A proline in a helical stretch is the landmark of this site: in the starting model, both chains of the antibody touch it. The target is a YopX protein domain-containing protein, and the binder is an antibody Fv, with a heavy chain (HC) and a light chain (LC). Structures and binding outcomes alike are computed here; nothing was measured in the laboratory.

Target sequence: MYGWIITRDVLFEKGDHSEAETEKIGTMGGHNTTFSKEEILKGVAFQMYDDDMNLYYEGKIVGDYDGFEPLDDFGMPNAGCTSIWYNGKQL

Starting binder, HC then LC: VH: EVQLQQSGAELVKPGASVKLSCTSSGFTSSTGLFQWVKQRPEEGLEWIGRINLLNRNTKYDPKFQGKATITVDTSSNTAYLQLNSLTSEDTALYYCTRMSFRGIKKYYYWGQGTLVTVSA VL: DIQMTQSPASLSASVGETVTITCRASGNIYSGLSWFQQKQGKSPQLLVYSASRLADGVPSRFSGSGSGTQYSLKINSLQPEDFGTYYCQHMYSYPFTFGGGTKLEIK

Predicted complex (target, then binder):
């Protein structure tokens, strides 16, 4: 079981997602209802980037994870992120 | 240009297995998700699952867990869908798909589909 | 798992009319929704992504809208080439389920 949350949407801040699209801050994913929002927010920070090292998202993750889950679940299918970083290091 | 080319139609017997292929070309990124989608005749689209090219991690709709296995050969840019223990419910058109992005612009490519017919 | 309820299942309309197709998600999908068009005998093609962004090459008479659990595809001034089947798909959480489809036919 794992849970992640998006804490920053850089695309939204830059106005790239401005019209009818809602801000994605607070979007949660992972396997279930095991973790509360408050618990996930205390998790390990991650950042997701595209091929040109543009930052798209920041977030937090908890539980039993390999580290690719926010990229696989969200960043890649939603915005085309190609890398995920933890503690300044690309996974 | 970007292309997904799927293997040819299959006529198979109940209880057998089949392995479908999808070869991609023209993509600029070595990362991304290959996905497979089922469409029975006169029915809607069903998402089967995906494989991440970066790490080979898979996810499946629970309805296809045990039925479908998705693999990839990165040296040939080919994704595979294996279907096991075939029944008449597996007779369908099977699509592979892959997304790509140019900045925030999304492109969503579909193969031409592979018809699988399960007949006694 | 998030389920997509698409309505109507079928719709008859004349060239020049405006139609709206809707999808309801069983939970918030945060605008992670795409619309596809499938013409008879062809592969689906992307029309709209992220709820409201038109894919390249899609005419401006198509528009998507919505947030949370409610999403719509609007087609203004229907053209003969617009008849076919339309699907929504959410891209929020696995499985990435499709709506049941809307068959748009000539009246």
């Amino acid at each position: 079981m794992y849970g992640w949350i998006i804490t920053r949407d850089v695309l939204f801040e830059k106005g790239d997602h401005s019209e009818a699209e809602t801000e994605k801050i607070g979007t949660m994913g992972g396997h279930n209802t095991t973790f509360s929002k408050e618990e996930i927010l205390k998790g390990v920070a991650f950042q997701m980037y595209d091929d040109d090292m543009n930052l798209y998202y920041e977030g937090k993750i908890v539980g039993d994870y390999d580290g690719f889950e926010p990229l696989d679940d969200f960043g890649m299918p939603n915005a085309g992120c190609t890398s995920i970083w933890y503690n300044g290091k690309q996974l | 240009e970007v292309q997904l080319q799927q293997s040819g139609a299959e006529l198979v017997k109940p209880g057998a297995s089949v392995k479908l292929s999808c070869t991609s070309s023209g993509f600029t990124s070595s990362t991304g998700l290959f996905q497979w989608v089922k469409q029975r005749p006169e029915e809607g689209l069903e998402w089967i699952g995906r494989i991440n090219l970066l790490n080979r991690n898979t996810k499946y709709d629970p309805k296809f867990q045990g039925k479908a296995t998705i693999t990839v050969d990165t040296s040939s840019n080919t994704a595979y869908l294996q279907l096991n223990s075939l029944t008449s419910e597996d007779t369908a058109l099977y699509y592979c798909t892959r997304m790509s992005f140019r900045g925030i612009k999304k492109y969503y490519y579909w193969g031409q589909g592979t018809l699988v017919t399960v007949s006694a | 798992d998030i389920q997509m309820t698409q309505s109507p299942a079928s719709l008859s309309a004349s060239v020049g009319e405006t139609v709206t197709i809707t999808c309801r998600a069983s939970g918030n999908i945060y605008s992670g929704l795409s619309w596809f068009q499938q013409k008879q005998g062809k592969s689906p093609q992307l029309l709209v992504y992220s709820a409201s962004r038109l894919a390249d090459g899609v005419p401006s008479r198509f528009s998507g809208s919505g947030s949370g659990t409610q999403y719509s595809l609007k087609i203004n001034s229907l053209q003969p080439e617009d008849f076919g089947t339309y699907y929504c798909q959410h891209m929020y959480s696995y499985p990435f389920t499709f709506g049941g489809g809307t068959k748009l036919e000539i009246k």

Numbering runs sequentially along each chain. The landmark is target P77, with M76 before it and N78 and A79 after it. Around them lie acidic residues (D16, E21, D72, D73) and the aromatic F68. Each variant is compared with the reference, the best design so far.

## Trial 1: LC position 32

The mutation is G to L at position 32 of LC, in CDR-L1. Scoring of this variant against the target places it above the reference in predicted binding. Glycine makes only slight contact with target N78, whereas leucine rests against K24, F74 and N78. The likely reason is the hydrophobic surface that glycine lacks. The reference now carries LC L32.

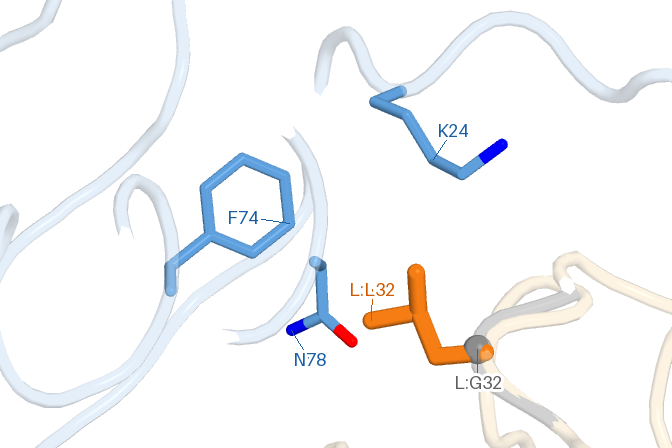
Close-up of LC G to L at position 32, with the old side chain gray, the new one orange and target residues K24, F74 and N78 blue. Dashes in these pictures mark polar contacts in a single prediction; only those that persist from model to model count as bonds in the text.

## Trial 2: HC position 101, LC positions 30 and 32

This variant combines F to L at position 101 of HC (CDR-H3) with Y to T at 30 and L to K at 32 of LC (both CDR-L1). The predicted binding call is a large loss. In the reference, F101 covers target P77, N78, A79 and G80, Y30 touches T27 and its backbone hydrogen-bonds to K24, and L32 meets K24, F74 and N78. The model gives no reliable placement for the variant, so its new contacts cannot be read and no single mutation can be blamed. The reference stays.

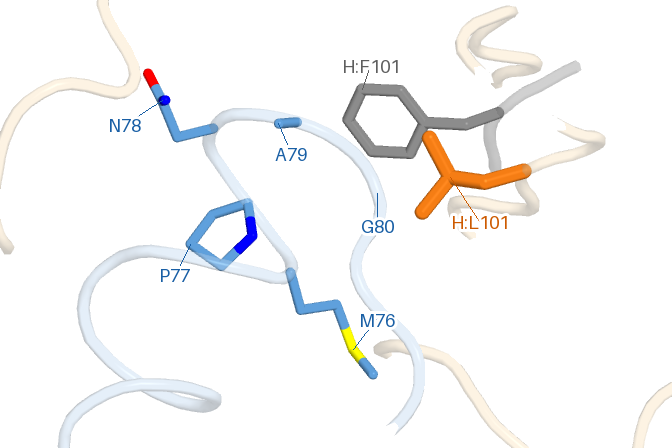
Close-up of HC F to L at position 101, near target residues M76, P77, N78, A79 and G80.

## Trial 3: LC positions 32, 50 and 96

Three LC mutations come together: L to I at 32 (CDR-L1), S to R at 50 (CDR-L2) and F to I at 96 (CDR-L3). In this variant, recognition of the target is predicted to be far poorer. The binder settles in a different position, and none of the three new side chains keeps a stable contact. L32 loses K24, F74 and N78, and F96 loses P77. Beyond them, HC R50 leaves D72, LC S52 leaves S18 and LC R53 gives up its salt bridge with E21. The contacts do not show which mutation causes the shift. The reference stays.

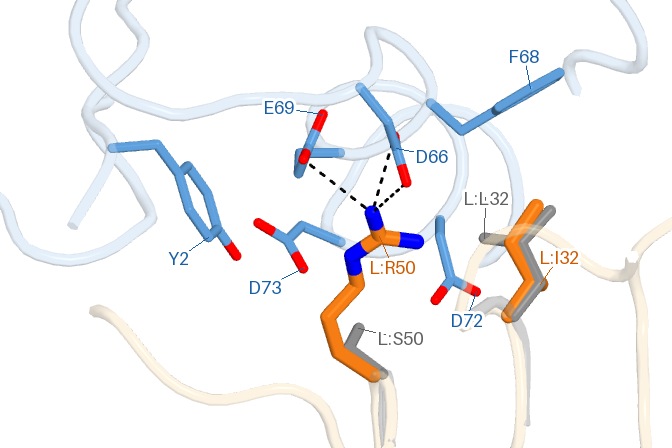
Close-up of LC S to R at position 50 and L to I at position 32, the old binder laid onto the new pose, with target residues including D66, F68, D72 and D73.

## Trial 4: LC positions 31, 32 and 96

The LC mutations are S to N at 31, L to D at 32 and F to Y at 96. Following them, the binder is expected to bind the target much less tightly. N31 actually gains hydrogen bonds, to T22 and to the backbone of A20, and Y96 still covers P77. D32, however, keeps only a slight touch on N78. A short, charged side chain probably replaces leucine poorly beside F74, though contacts by HC R50, HC I104 and the LC M91 backbone vanish too. The reference stays.

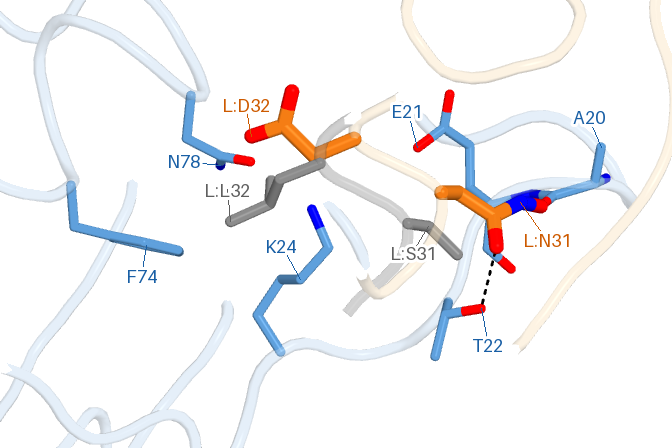
Close-up of LC S to N at position 31 and L to D at position 32, near target residues including T22, K24, F74 and N78.

## Trial 5: HC position 104, LC positions 31 and 96

Here I to R at position 104 of HC (CDR-H3) joins S to G at 31 and F to W at 96 of LC. The consequence for predicted complex formation is a gain. I104 meets only D16; R104 forms a salt bridge with D16, touches L11 and Y56, and hydrogen-bonds to the backbone of A79. G31 makes slight contact, as S31 did, and W96 stays on P77. Opposite charge plausibly favors arginine beside D16, but the three mutations are not separated. All three join the reference.

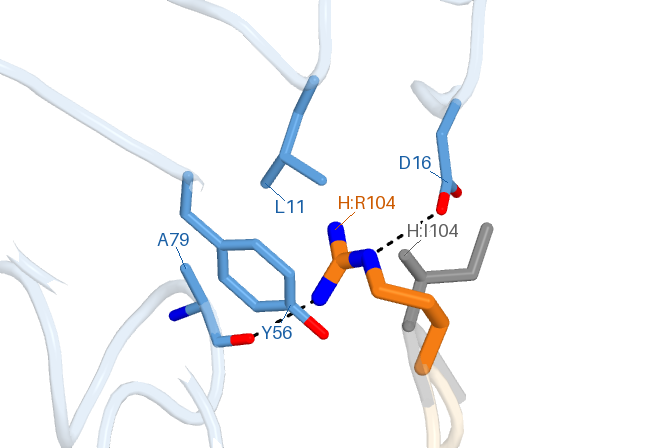
Close-up of HC I to R at position 104, near target residues L11, D16, Y56 and A79.

## Trial 6: HC position 33, LC positions 52 and 94

The mutations are L to F at position 33 of HC (CDR-H1), with S to N at 52 (CDR-L2) and Y to N at 94 (CDR-L3) of LC. Scoring places this variant below the reference in predicted binding. F33 keeps L33's contacts with M76 and P77. N52 loses the hydrogen bond to S18, and N94 loses both the hydrogen bond and the contact that Y94 makes with D73. Asparagine, smaller and without a ring, may simply cover too little at 94. The reference stays.

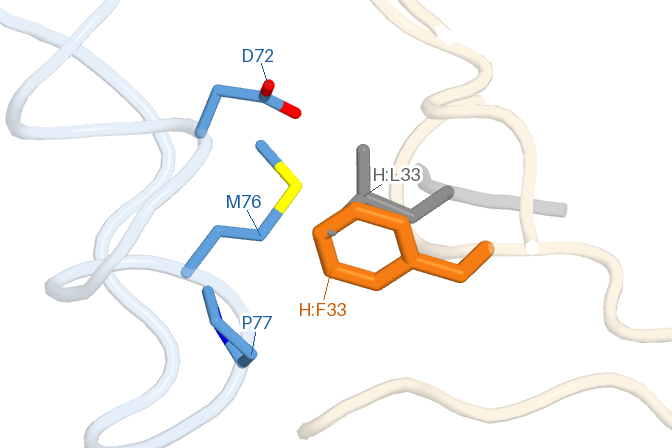
Close-up of HC L to F at position 33, near target residues D72, M76 and P77.

## Trial 7: LC positions 31, 52 and 94

Three LC mutations are made: G to P at 31, S to A at 52 and Y to H at 94. The predicted binding call is no change. P31 gains contact with T22, A52 loses the hydrogen bond to S18, and H94 still touches D73 but without the hydrogen bond. R53 nearby trades contacts with H17 and S18 for others with D16 and E21. Gains and losses may roughly cancel. The reference stays.

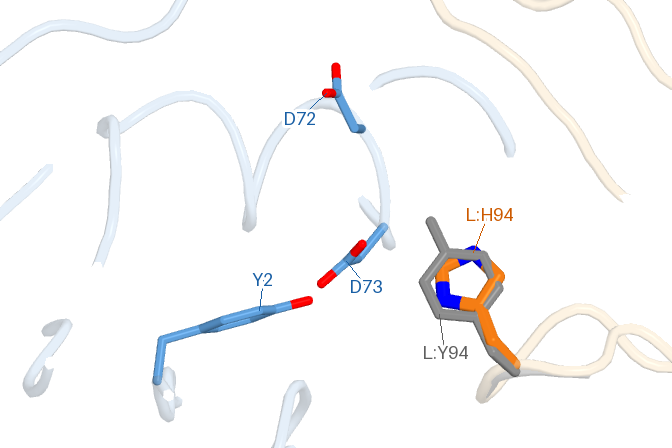
Close-up of LC Y to H at position 94, near target residues Y2, D72 and D73.

## Trial 8: HC position 32, LC position 91

This variant pairs G to S at position 32 of HC (CDR-H1) with M to S at 91 of LC (CDR-L3). Recognition of the target is predicted to be better. Position 32 touches M76 only slightly before and after. At 91, the backbone hydrogen bond to N78 survives and serine adds a second one, although HC R50 loses a salt bridge with D72. Serine's polarity plausibly suits N78, but the pair is not separated. Both mutations join the reference.

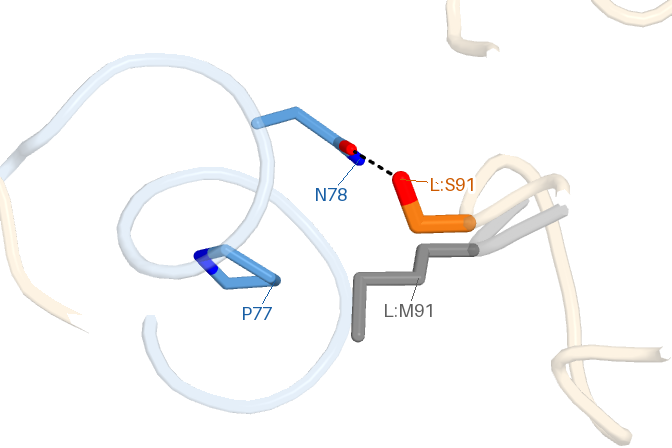
Close-up of LC M to S at position 91, near target residues P77 and N78.

## Trial 9: HC position 104, LC positions 91 and 96

The mutations are R to S at 104 of HC, with S to G at 91 and W to F at 96 of LC. Following them, the binder is expected to bind much less tightly. S104 retains only a slight touch on D16, G91 keeps just the backbone hydrogen bond to N78, and F96 still covers P77. Serine is probably too short, and uncharged, to replace arginine beside D16. The reference stays.

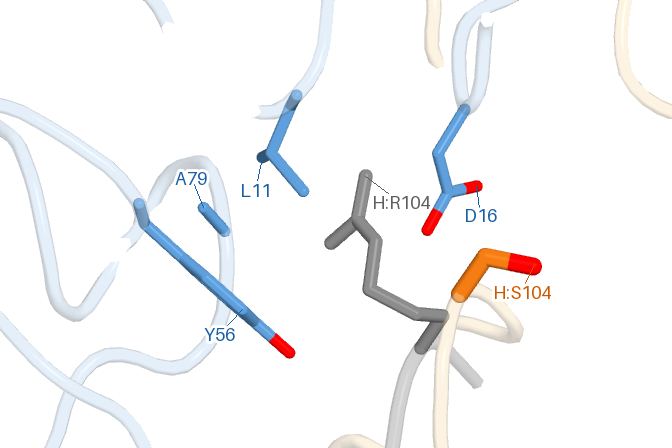
Close-up of HC R to S at position 104, near target residues L11, D16, Y56 and A79.

## Trial 10: HC position 52, LC position 32

N to Y at position 52 of HC (CDR-H2) is combined with L to R at 32 of LC. The consequence for predicted complex formation is a large loss. Y52 touches D72 and M76 but loses N52's hydrogen bond to D72. R32 keeps F74 and N78 but not K24, perhaps because two positive charges repel. HC K59 also loses its hydrogen bond to Y2. The reference stays.

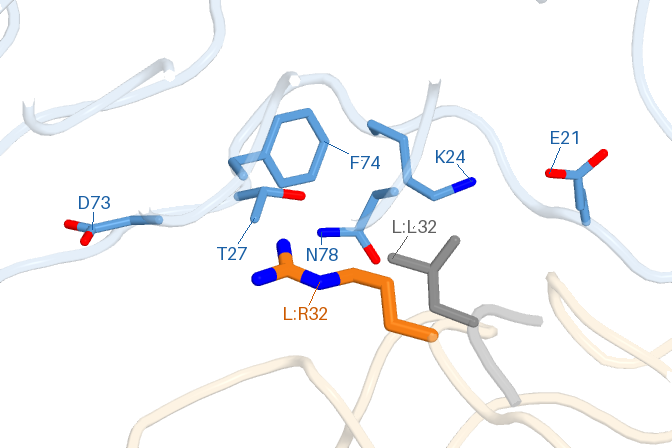
Close-up of LC L to R at position 32, near target residues including K24, F74 and N78.

## Trial 11: HC positions 32 and 104, LC position 92

The variant carries S to G at 32 and R to K at 104 of HC, plus Y to S at 92 of LC (CDR-L3). Scoring places it below the reference in predicted binding. K104 still touches L11 and D16 but loses Y56, the salt bridge and the backbone hydrogen bonds. S92 loses Y92's contact with T27, probably because it is so much smaller. G32 changes little. The reference stays.

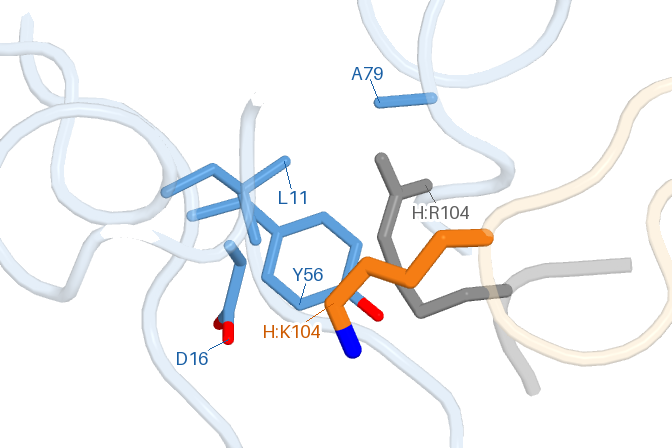
Close-up of HC R to K at position 104, near target residues L11, D16, Y56 and A79.

## Trial 12: HC position 103, LC position 92

G to K at position 103 of HC (CDR-H3) accompanies Y to F at 92 of LC. The predicted binding call is no change. K103 loses a slight touch on Y56, while F92 keeps the contact with T27. The aromatic ring, rather than tyrosine's hydroxyl, may be what matters at 92. The reference stays.

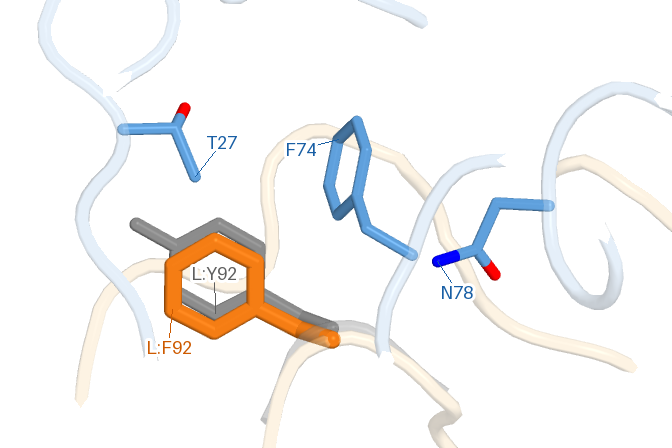
Close-up of LC Y to F at position 92, near target residues T27, F74 and N78.

## Trial 13: HC position 50

A single mutation, R to S at position 50 of HC (CDR-H2), is tested. Recognition of the target is predicted to be poorer. R50 forms a salt bridge with D73; S50 has no stable contact, presumably because it is short and uncharged. LC Y94 also loses its hydrogen bond to D73, while HC N57 gains one to D72. The reference stays.

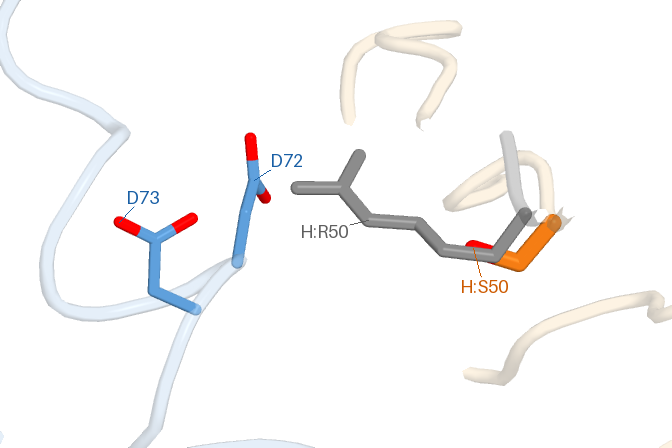
Close-up of HC R to S at position 50, near target residues D72 and D73.

## Trial 14: HC position 101

Another single mutation: F to R at position 101 of HC. Following it, the binder is expected to bind much less tightly. F101 covers P77, N78, A79 and G80. R101 instead touches F68 and forms a salt bridge with D72, while the whole binder moves and HC R104 loses L11 and Y56. One new charge pair apparently does not repay the lost aromatic contact. The reference stays.

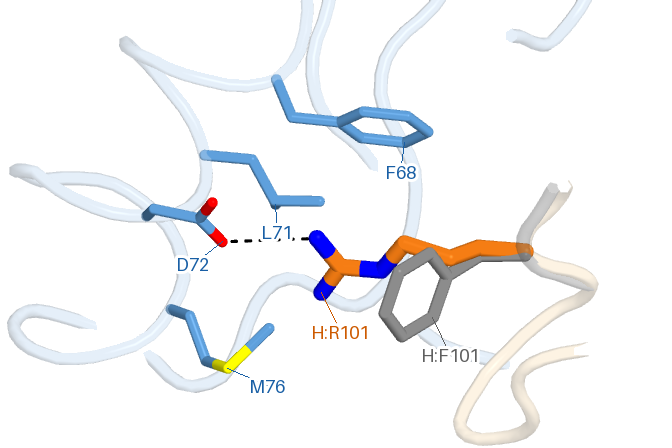
Close-up of HC F to R at position 101, the old binder laid onto the new pose, near target residues F68, L71, D72 and M76.

## Trial 15: HC positions 33 and 50

Two HC mutations, L to K at 33 and R to K at 50, come together. The consequence for predicted complex formation is a large loss. L33 rests on M76 and P77, and R50 pairs with D73, but the variant has no reliable modelled placement from which to read new contacts. A charge at 33 probably suits that hydrophobic patch badly. The reference stays.

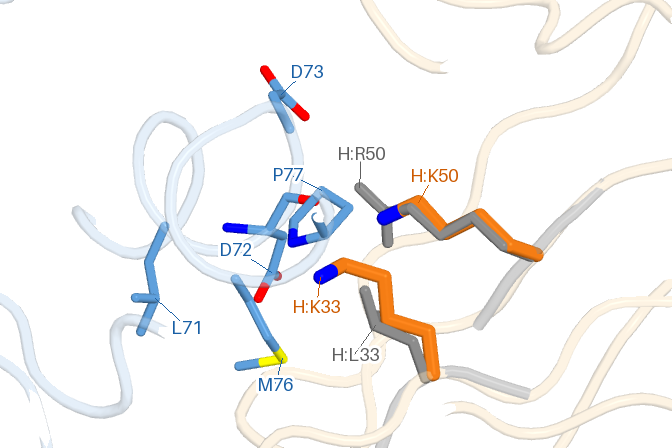
Close-up of HC L to K at position 33 and R to K at position 50, laid onto the earlier design's pose, near target residues including D72, D73, M76 and P77.

## The final design

The best design is the variant from trial 8, predicted to bind far better than the start. It carries G32S and I104R in HC, and S31G, G32L, M91S and F96W in LC.

Final binder, HC then LC: VH: EVQLQQSGAELVKPGASVKLSCTSSGFTSSTSLFQWVKQRPEEGLEWIGRINLLNRNTKYDPKFQGKATITVDTSSNTAYLQLNSLTSEDTALYYCTRMSFRGRKKYYYWGQGTLVTVSA VL: DIQMTQSPASLSASVGETVTITCRASGNIYGLLSWFQQKQGKSPQLLVYSASRLADGVPSRFSGSGSGTQYSLKINSLQPEDFGTYYCQHSYSYPWTFGGGTKLEIK

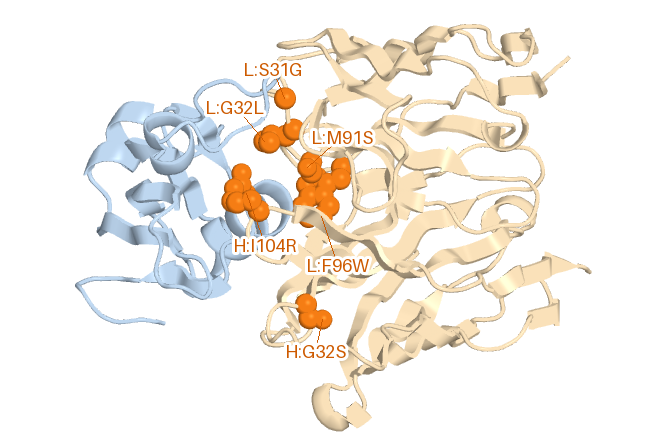
The whole final complex, target pale blue and binder pale orange, with the side chains that differ from the start as orange spheres.

## What this target wants from a binder

Around P77, the predictions favor hydrophobic and aromatic side chains. HC F101 has the clearest support, since arginine alone there costs a great deal. Leucine at HC 33 keeps its place, and tryptophan at LC 96 belongs to the best design, though its own share is unproven.

Beside F74, leucine at LC 32 is a gain on its own; isoleucine, aspartate, lysine and arginine all appear in much weaker variants, always with other mutations.

Facing the acids, the predictions favor arginine: at HC 50 near D73, where serine alone is worse, and, less certainly, at HC 104 near D16, where serine and lysine were tested only in company. At LC 91, serine suits N78, and at LC 92 an aromatic ring suits T27, both with the same doubt.

What to avoid, on these predictions, is a charge in place of HC F101, the loss of arginine at HC 50, and, more tentatively, polar or charged replacements for LC L32.